# A nanobody against Marinobacter TusB

The starting design is a 124-residue nanobody (VHH) that lays its CDR3 along a loop and helix of the sulfurtransferase complex subunit TusB from Marinobacter, with CDR1 and CDR2 alongside. All structures and outcomes here are computed, and none has been checked by experiment.

Target sequence: MTSSAVNGKTLPTLHLLNKPPSHPRFRDCLGAVANEDSLLLMESAVIALPDATLALPANTRALRHDCLARGLDEDTQEDVELIDIRGMVELTDRFPRVVSW

Starting nanobody: QLQLVESGGGLVQAGGSLRLSCTASGRIYSMGWFRQGPGKEREFVASISGSEGNTYYADSVKGRFTISRDNAKNTLYLQMNSLKSEDTAVYYCAKARVSYPSGYEMTEDDASVWGKGTRVTVSS

This is the structural model for those sequences.
């Protein structure tokens, strides 16, 4: 056995998602996020935030810069953790595994 | 728009304890406490960051104050022990504009929403 997935545990994973909700990878990513993982919405993925019908994982964050570019900010998205580039770097340092979608 | 309301301030003798609350009208993530003493600029006291709940304290309160959060009640707390006369101030809670996975010293520019404050007076 060479992987934590074989024993029923995976390493805590940071999921980087830059696909919009209409993209098949968006759904695949959401299905892969485990309780110990974190999800970071980037680029076009942030358009999921105003859609109340989407069930995002509890530990979901979004890049503030990408939100601002699309007319979203901390005032319009009060229930979502926004981070900047510094926060992304710190988040990347905290996870042993990072997956881009 | 998120609203923040502090409570729990009052008069307390030096060496005493006091617990402040900050009730939010919605979800809270990265939050902080600030205070403004008489004739002073508002200063950082403590922060709690993101879903991880990592905390950070100003050196002047480290070991005496504890920040905590009850997500089910959308409430932020500041437990203040071993109070000193220099802790006399109006205490404000604030919501950070962005959050960080590590605890950090929150600045006034980081805050997007402020409470109106609650007064704490420590008598000697």

Numbering is sequential along each chain and follows no antibody scheme. In CDR3, Arg97 forms a salt bridge with target Glu74, Val98 rests against target Arg64, Leu82 and Ile83, and Ser99 pairs backbones with target Leu82. Binder Tyr100 hydrogen-bonds to target Asp84 and, with Pro101, covers the target helix from Arg86 to Arg94. In CDR1, Tyr29 lies along target Asp79 to Glu81, while Glu52 in CDR2 pairs with target Arg61.

## CDR3 against the helix and Glu74

The variant R97K/P101Y/A111V comes out ahead of the starting design in the prediction. Binder Lys97 still lies against target Arg64 and Glu74 but lacks the arginine's salt bridge. Tyr101 gives up the proline's contacts with target Gly87 and Leu91 and gains a backbone hydrogen bond to Glu90, while binder position 111 makes no lasting contact either way. Nearby, binder Glu52 gains a salt bridge to target Arg94, and binder Lys95 and Ser102 gain hydrogen bonds to target Glu74 and Glu90. These may explain the benefit, though no single swap can be credited. All three swaps enter the template, the best design so far, on which each new variant is built.

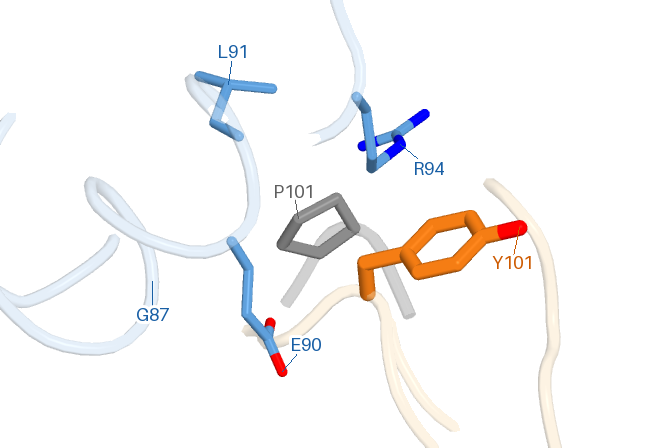
P101Y, with the old side chain in gray, the new one in orange, and target Gly87, Glu90, Leu91 and Arg94 in blue. Only one of the repeated predictions is pictured each time, with dashes for its possible hydrogen bonds; the discussion ignores those that don't recur across predictions.

Y100E/Y101D is predicted to be strongly deleterious. The template's two tyrosines cover the target helix, and with acids in their place the nanobody has no reliable placement. Lost ring packing and repulsion from target Asp84 and Glu90 are both plausible causes.

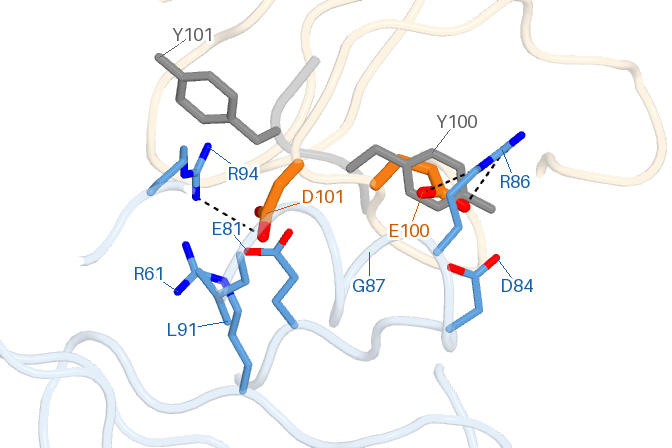
Y100E/Y101D near target Asp84, Arg86, Gly87 and Arg94.

With K97R/V98G/S112D, the design falls far behind in the prediction, and its binding mode is uncertain. Glycine removes the side chain that sits against target Arg64 and Leu82 to Asp84, while aspartate puts a negative charge where binder Ser112 touches target Glu74. Arg97 is compatible with the starting interface, so the other two swaps are likelier causes.

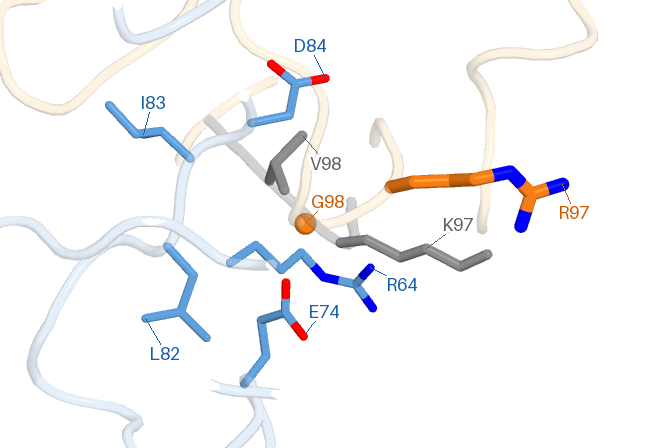
V98G and K97R with target Arg64, Glu74 and Leu82 to Asp84.

K95L/S112K is predicted to do substantial harm, leaving no dependable complex. Both original residues touch target Glu74, and leucine cannot reproduce the lysine's hydrogen bond to its backbone. A lysine at binder position 112 apparently does not compensate, despite its complementary charge.

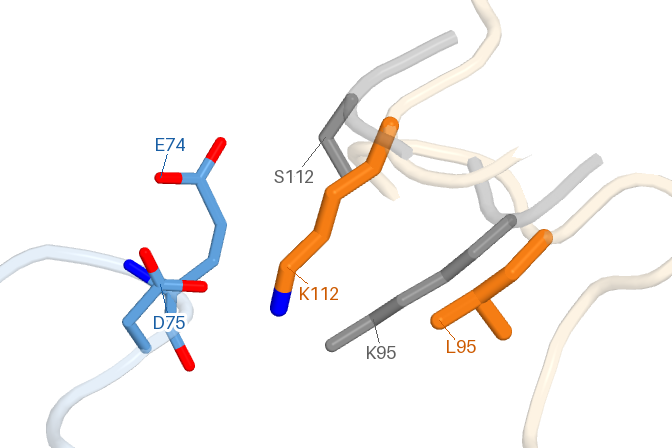
K95L/S112K beside target Glu74 and Asp75.

The prediction puts K97E/S99F far behind the template. Glutamate might suit target Arg64, but it would also face Glu74. Phenylalanine removes the serine hydroxyl that bonds to target Glu81 and could crowd the backbone pairing with Leu82. No trustworthy arrangement emerges to separate these effects.

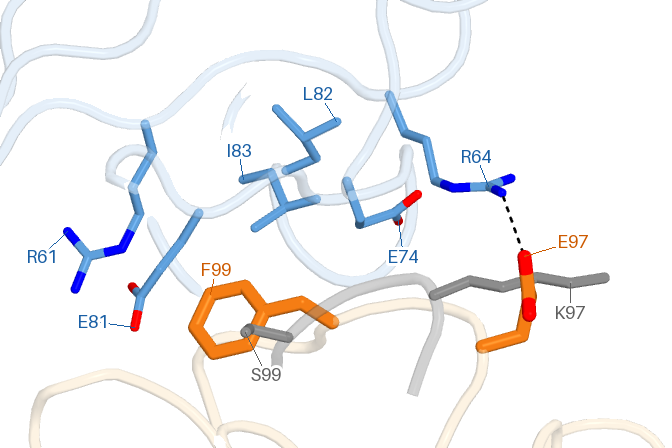
K97E/S99F among target Arg64, Glu74, Glu81 and Leu82.

Y100S/Y101H is predicted to be highly deleterious, with no settled fit. In the template, these positions bond to target Asp84 and Glu90 and lean on Arg86 and Arg94. Serine and histidine can also form hydrogen bonds, so polarity alone seems insufficient here.

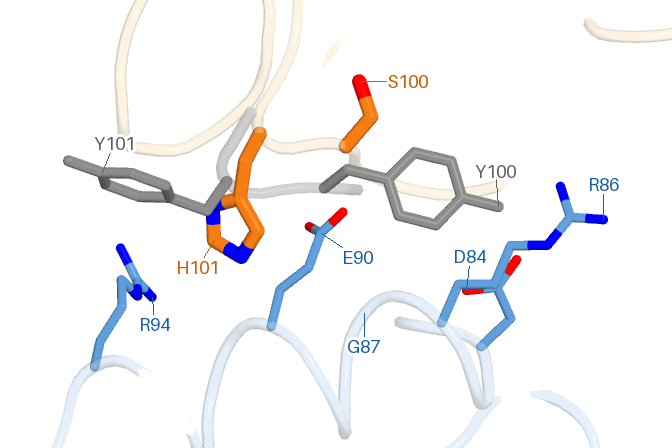
Y100S/Y101H facing target Asp84, Arg86, Glu90 and Arg94.

## The acidic loop around Glu81

G26F/Y29R/E52L comes out far behind in the prediction and cannot be placed with confidence. Binder Gly26 only grazes target Glu78, but Tyr29 lies across target Asp79 to Glu81 and bonds to the Asp79 backbone. Arginine complements that loop's charge yet may not replace the ring's fit. Leucine also rules out the salt bridges from binder Glu52 to target Arg61 and Arg94.

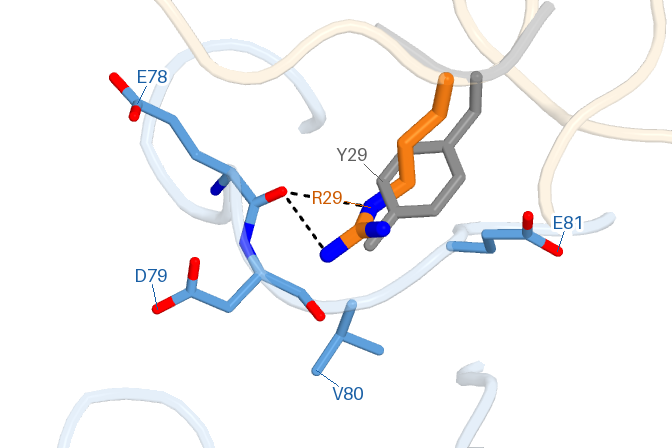
Y29R along target Glu78, Asp79, Val80 and Glu81.

For Y29R/K97R/V98F, the predicted effect is severely deleterious, and no clear binding mode remains. The tyrosine's contacts with the acidic loop are again removed, and phenylalanine may be too large for the valine's place against target Leu82 and Ile83.

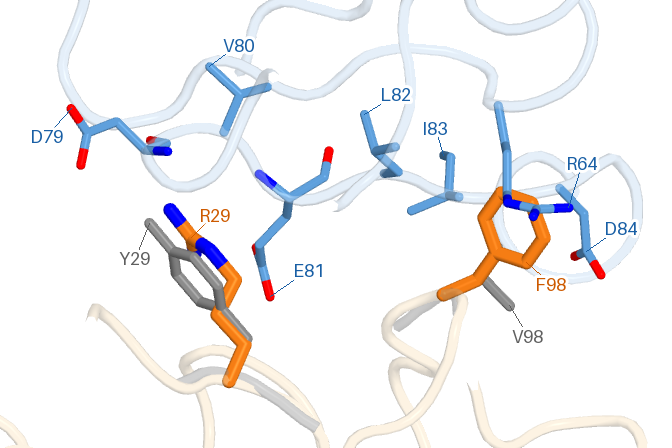
V98F and Y29R, overlaid on the template's pose, with target Arg64 and Asp79 to Asp84.

G50A/V98Y/Y101R trails the template by a wide margin in the prediction. It adds a methyl group where binder Gly50 skims target Glu81, puts a ring in the valine's place, and brings a positive charge near target Arg94 as well as Glu90. Crowding or repulsion may be responsible, but the modelled complex is too uncertain to tell.

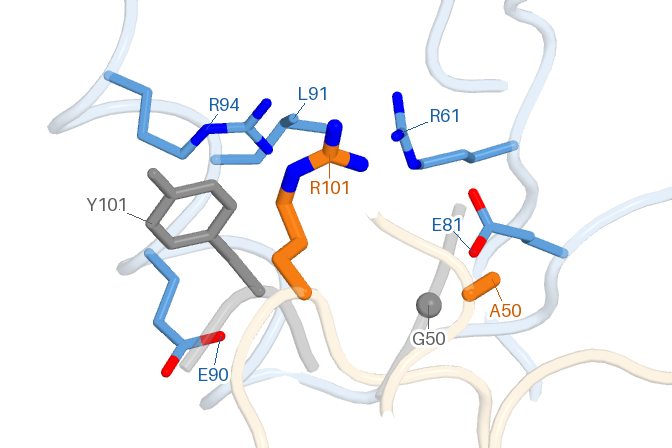
Y101R and G50A, overlaid on the template's pose, with target Arg61, Glu81, Glu90 and Arg94.

S99G/Y100L/Y104A is predicted to be deleterious, though the nanobody keeps a defined position. Gly99 retains the backbone pairing with target Leu82 but loses the bond to Glu81. Leu100 loses the tyrosine's contacts with target Asp84, Arg86 and Gly87, and Ala104 drops a marginal contact with Arg86. Binder Ser51 and Lys95 also lose hydrogen bonds. New ones from binder Ser30 to target Glu81 and from binder Tyr101 to target Arg61 apparently fall short of making up the difference.

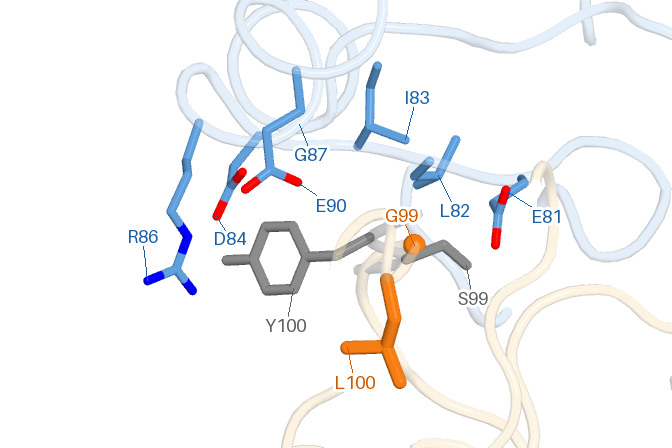
S99G and Y100L near target Glu81, Leu82, Asp84, Arg86 and Gly87.

## The helix face and its surrounding loops

Y100E/Y101E/S112Y lands far behind in the prediction, without a credible docked structure. Acids again replace the rings near target Asp84 and Glu90, which suggests charge repulsion. The much larger side chain at binder position 112, next to target Glu74, may contribute too.

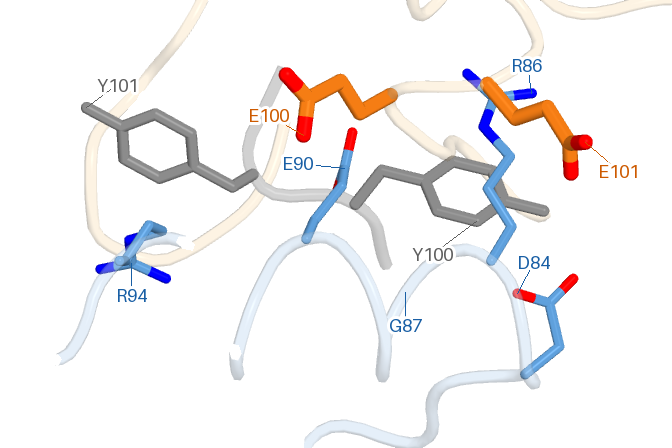
Y100E and Y101E, overlaid on the template's pose, with target Asp84, Arg86, Glu90 and Arg94.

The swaps S99I/S102H/S112R are predicted to be very deleterious. The three serines contact target Glu81, Glu90 and Glu74 respectively, the first two through hydrogen bonds. Larger side chains may not fit these close approaches, and the variant has no well-defined interface.

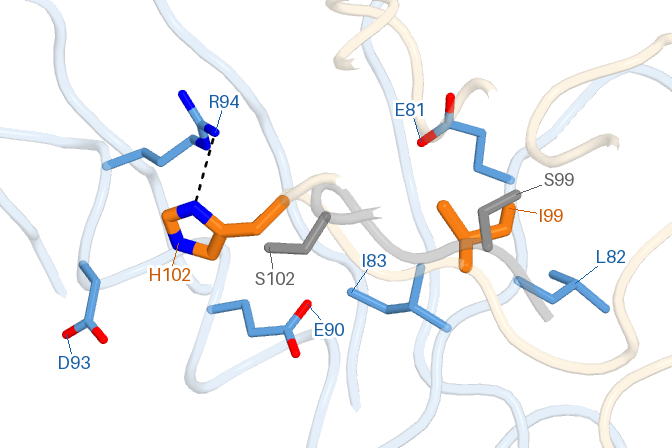
S99I and S102H with target Glu81, Leu82, Glu90 and Arg94.

V98I/S112A comes out far behind in the prediction, its placement unresolved. Isoleucine adds just one carbon against target Leu82 to Asp84, and alanine removes just a hydroxyl beside target Glu74. The template's contacts do not readily explain so large an effect.

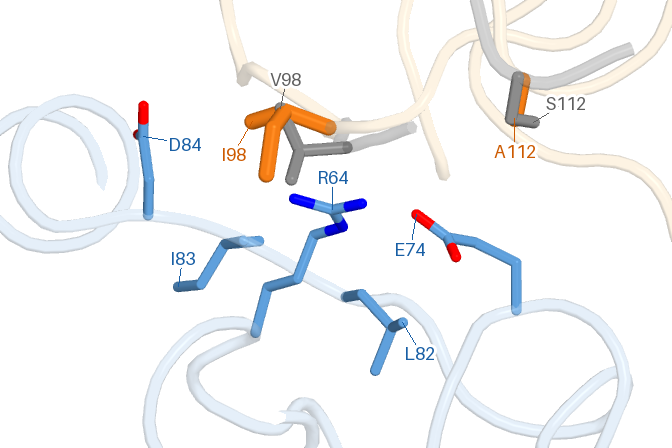
V98I/S112A with target Arg64, Glu74 and Leu82 to Asp84.

R27Y/G50N is predicted to be strongly deleterious and yields no convincing complex. Binder Arg27 only brushes target Glu78 and Asp79, as binder Gly50 does target Glu81, so direct contacts explain little. The arginine may offer longer-range attraction to the acidic loop, or the glycine may leave room that CDR2 needs.

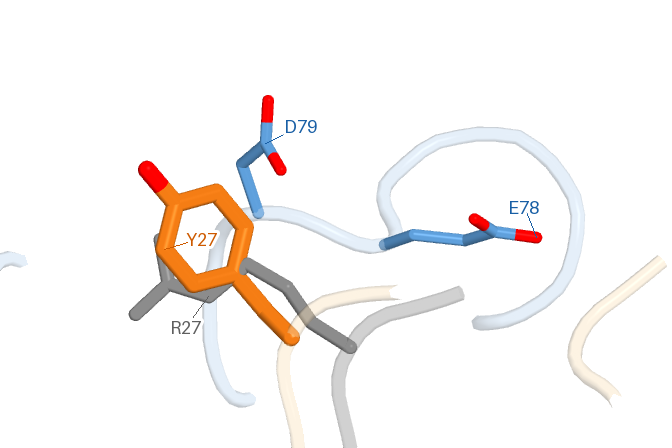
R27Y next to target Glu78 and Asp79.

With E52Y/Y101S, the design drops far behind the template in the prediction, and where it sits on the target is unclear. Tyrosine lacks the charge that lets binder Glu52 form salt bridges with target Arg61 and Arg94, and serine is probably too short to lie against target Glu90 and Arg94 as binder Tyr101 does. Both swaps remove a partner of target Arg94, which may account for the result.

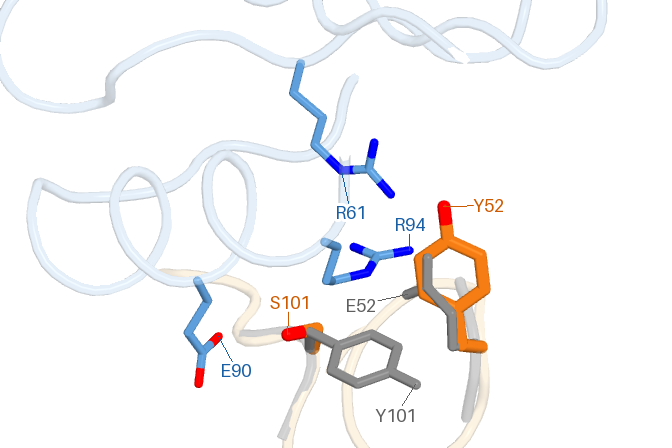
E52Y/Y101S, overlaid on the template's pose, with target Arg61, Glu90 and Arg94.

Y100N/Y101P comes out far ahead in the prediction and becomes the template. Where the tyrosine makes a hydrogen bond to target Asp84, Asn100 bonds to both its side chain and its backbone, and it still touches target Gly87. Pro101, the starting residue, gives up the backbone bond to target Glu90 but again sits against Gly87, Glu90, Leu91 and Arg94. Binder Lys95 gains a salt bridge to target Asp75, while binder Val98 loses contact with target Leu82 and binder Ser99 loses its bond to target Glu81. A short amide followed by a rigid proline plausibly fits the start of the helix more closely than two large rings, although neither swap is tested alone.

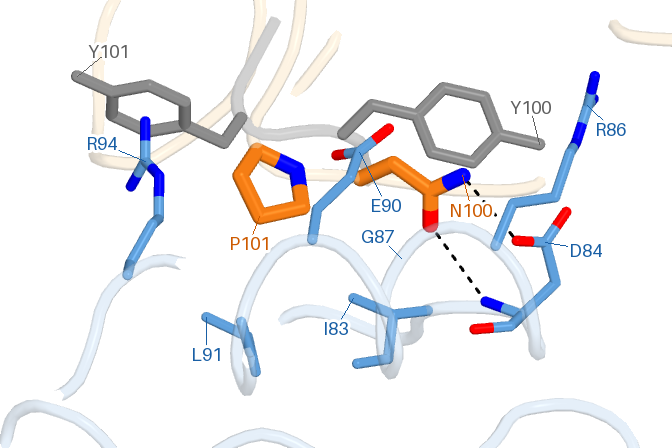
Y100N/Y101P against target Asp84, Gly87, Glu90, Leu91 and Arg94.

## The whole interface

The best design overall carries R97K/Y100N/A111V, with position 101 back to proline. It comes out far ahead of the starting design in the prediction, and its interface is modelled with confidence.

Final nanobody: QLQLVESGGGLVQAGGSLRLSCTASGRIYSMGWFRQGPGKEREFVASISGSEGNTYYADSVKGRFTISRDNAKNTLYLQMNSLKSEDTAVYYCAKAKVSNPSGYEMTEDDVSVWGKGTRVTVSS

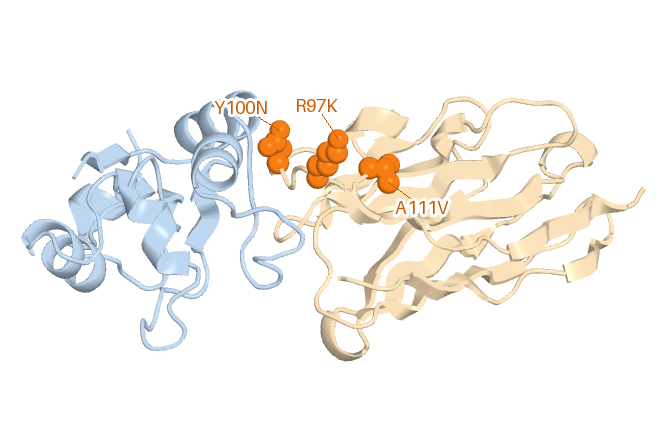
The final complex, with the target in pale blue, the binder in pale orange and side chains that differ from the start as orange spheres.

The predictions favor a CDR3 that follows the target closely from its loop onto its helix. The core is a compact hydrophobic Val98 against target Ile83 and Asp84, a small Ser99 pairing backbones with target Leu82, an Asn100 hydrogen-bonded to target Asp84, and Pro101 on the helix face. Around it, binder Tyr29 and Ser51 hold the acidic loop with a ring and hydrogen bonds, and binder Ser102 bonds to target Glu90. Opposite charges meet on the flanks, with binder Glu52 facing target Arg61 and Arg94, and binder Lys95 facing target Glu74 and Asp75.

The predictions disfavor variants that put acids at binder positions 100 and 101, resize Val98, replace the serines at 99, 102 or 112, or remove Tyr29, Glu52 or Lys95. Every variant combines several swaps, so these preferences are firmer for the combinations than for any one residue.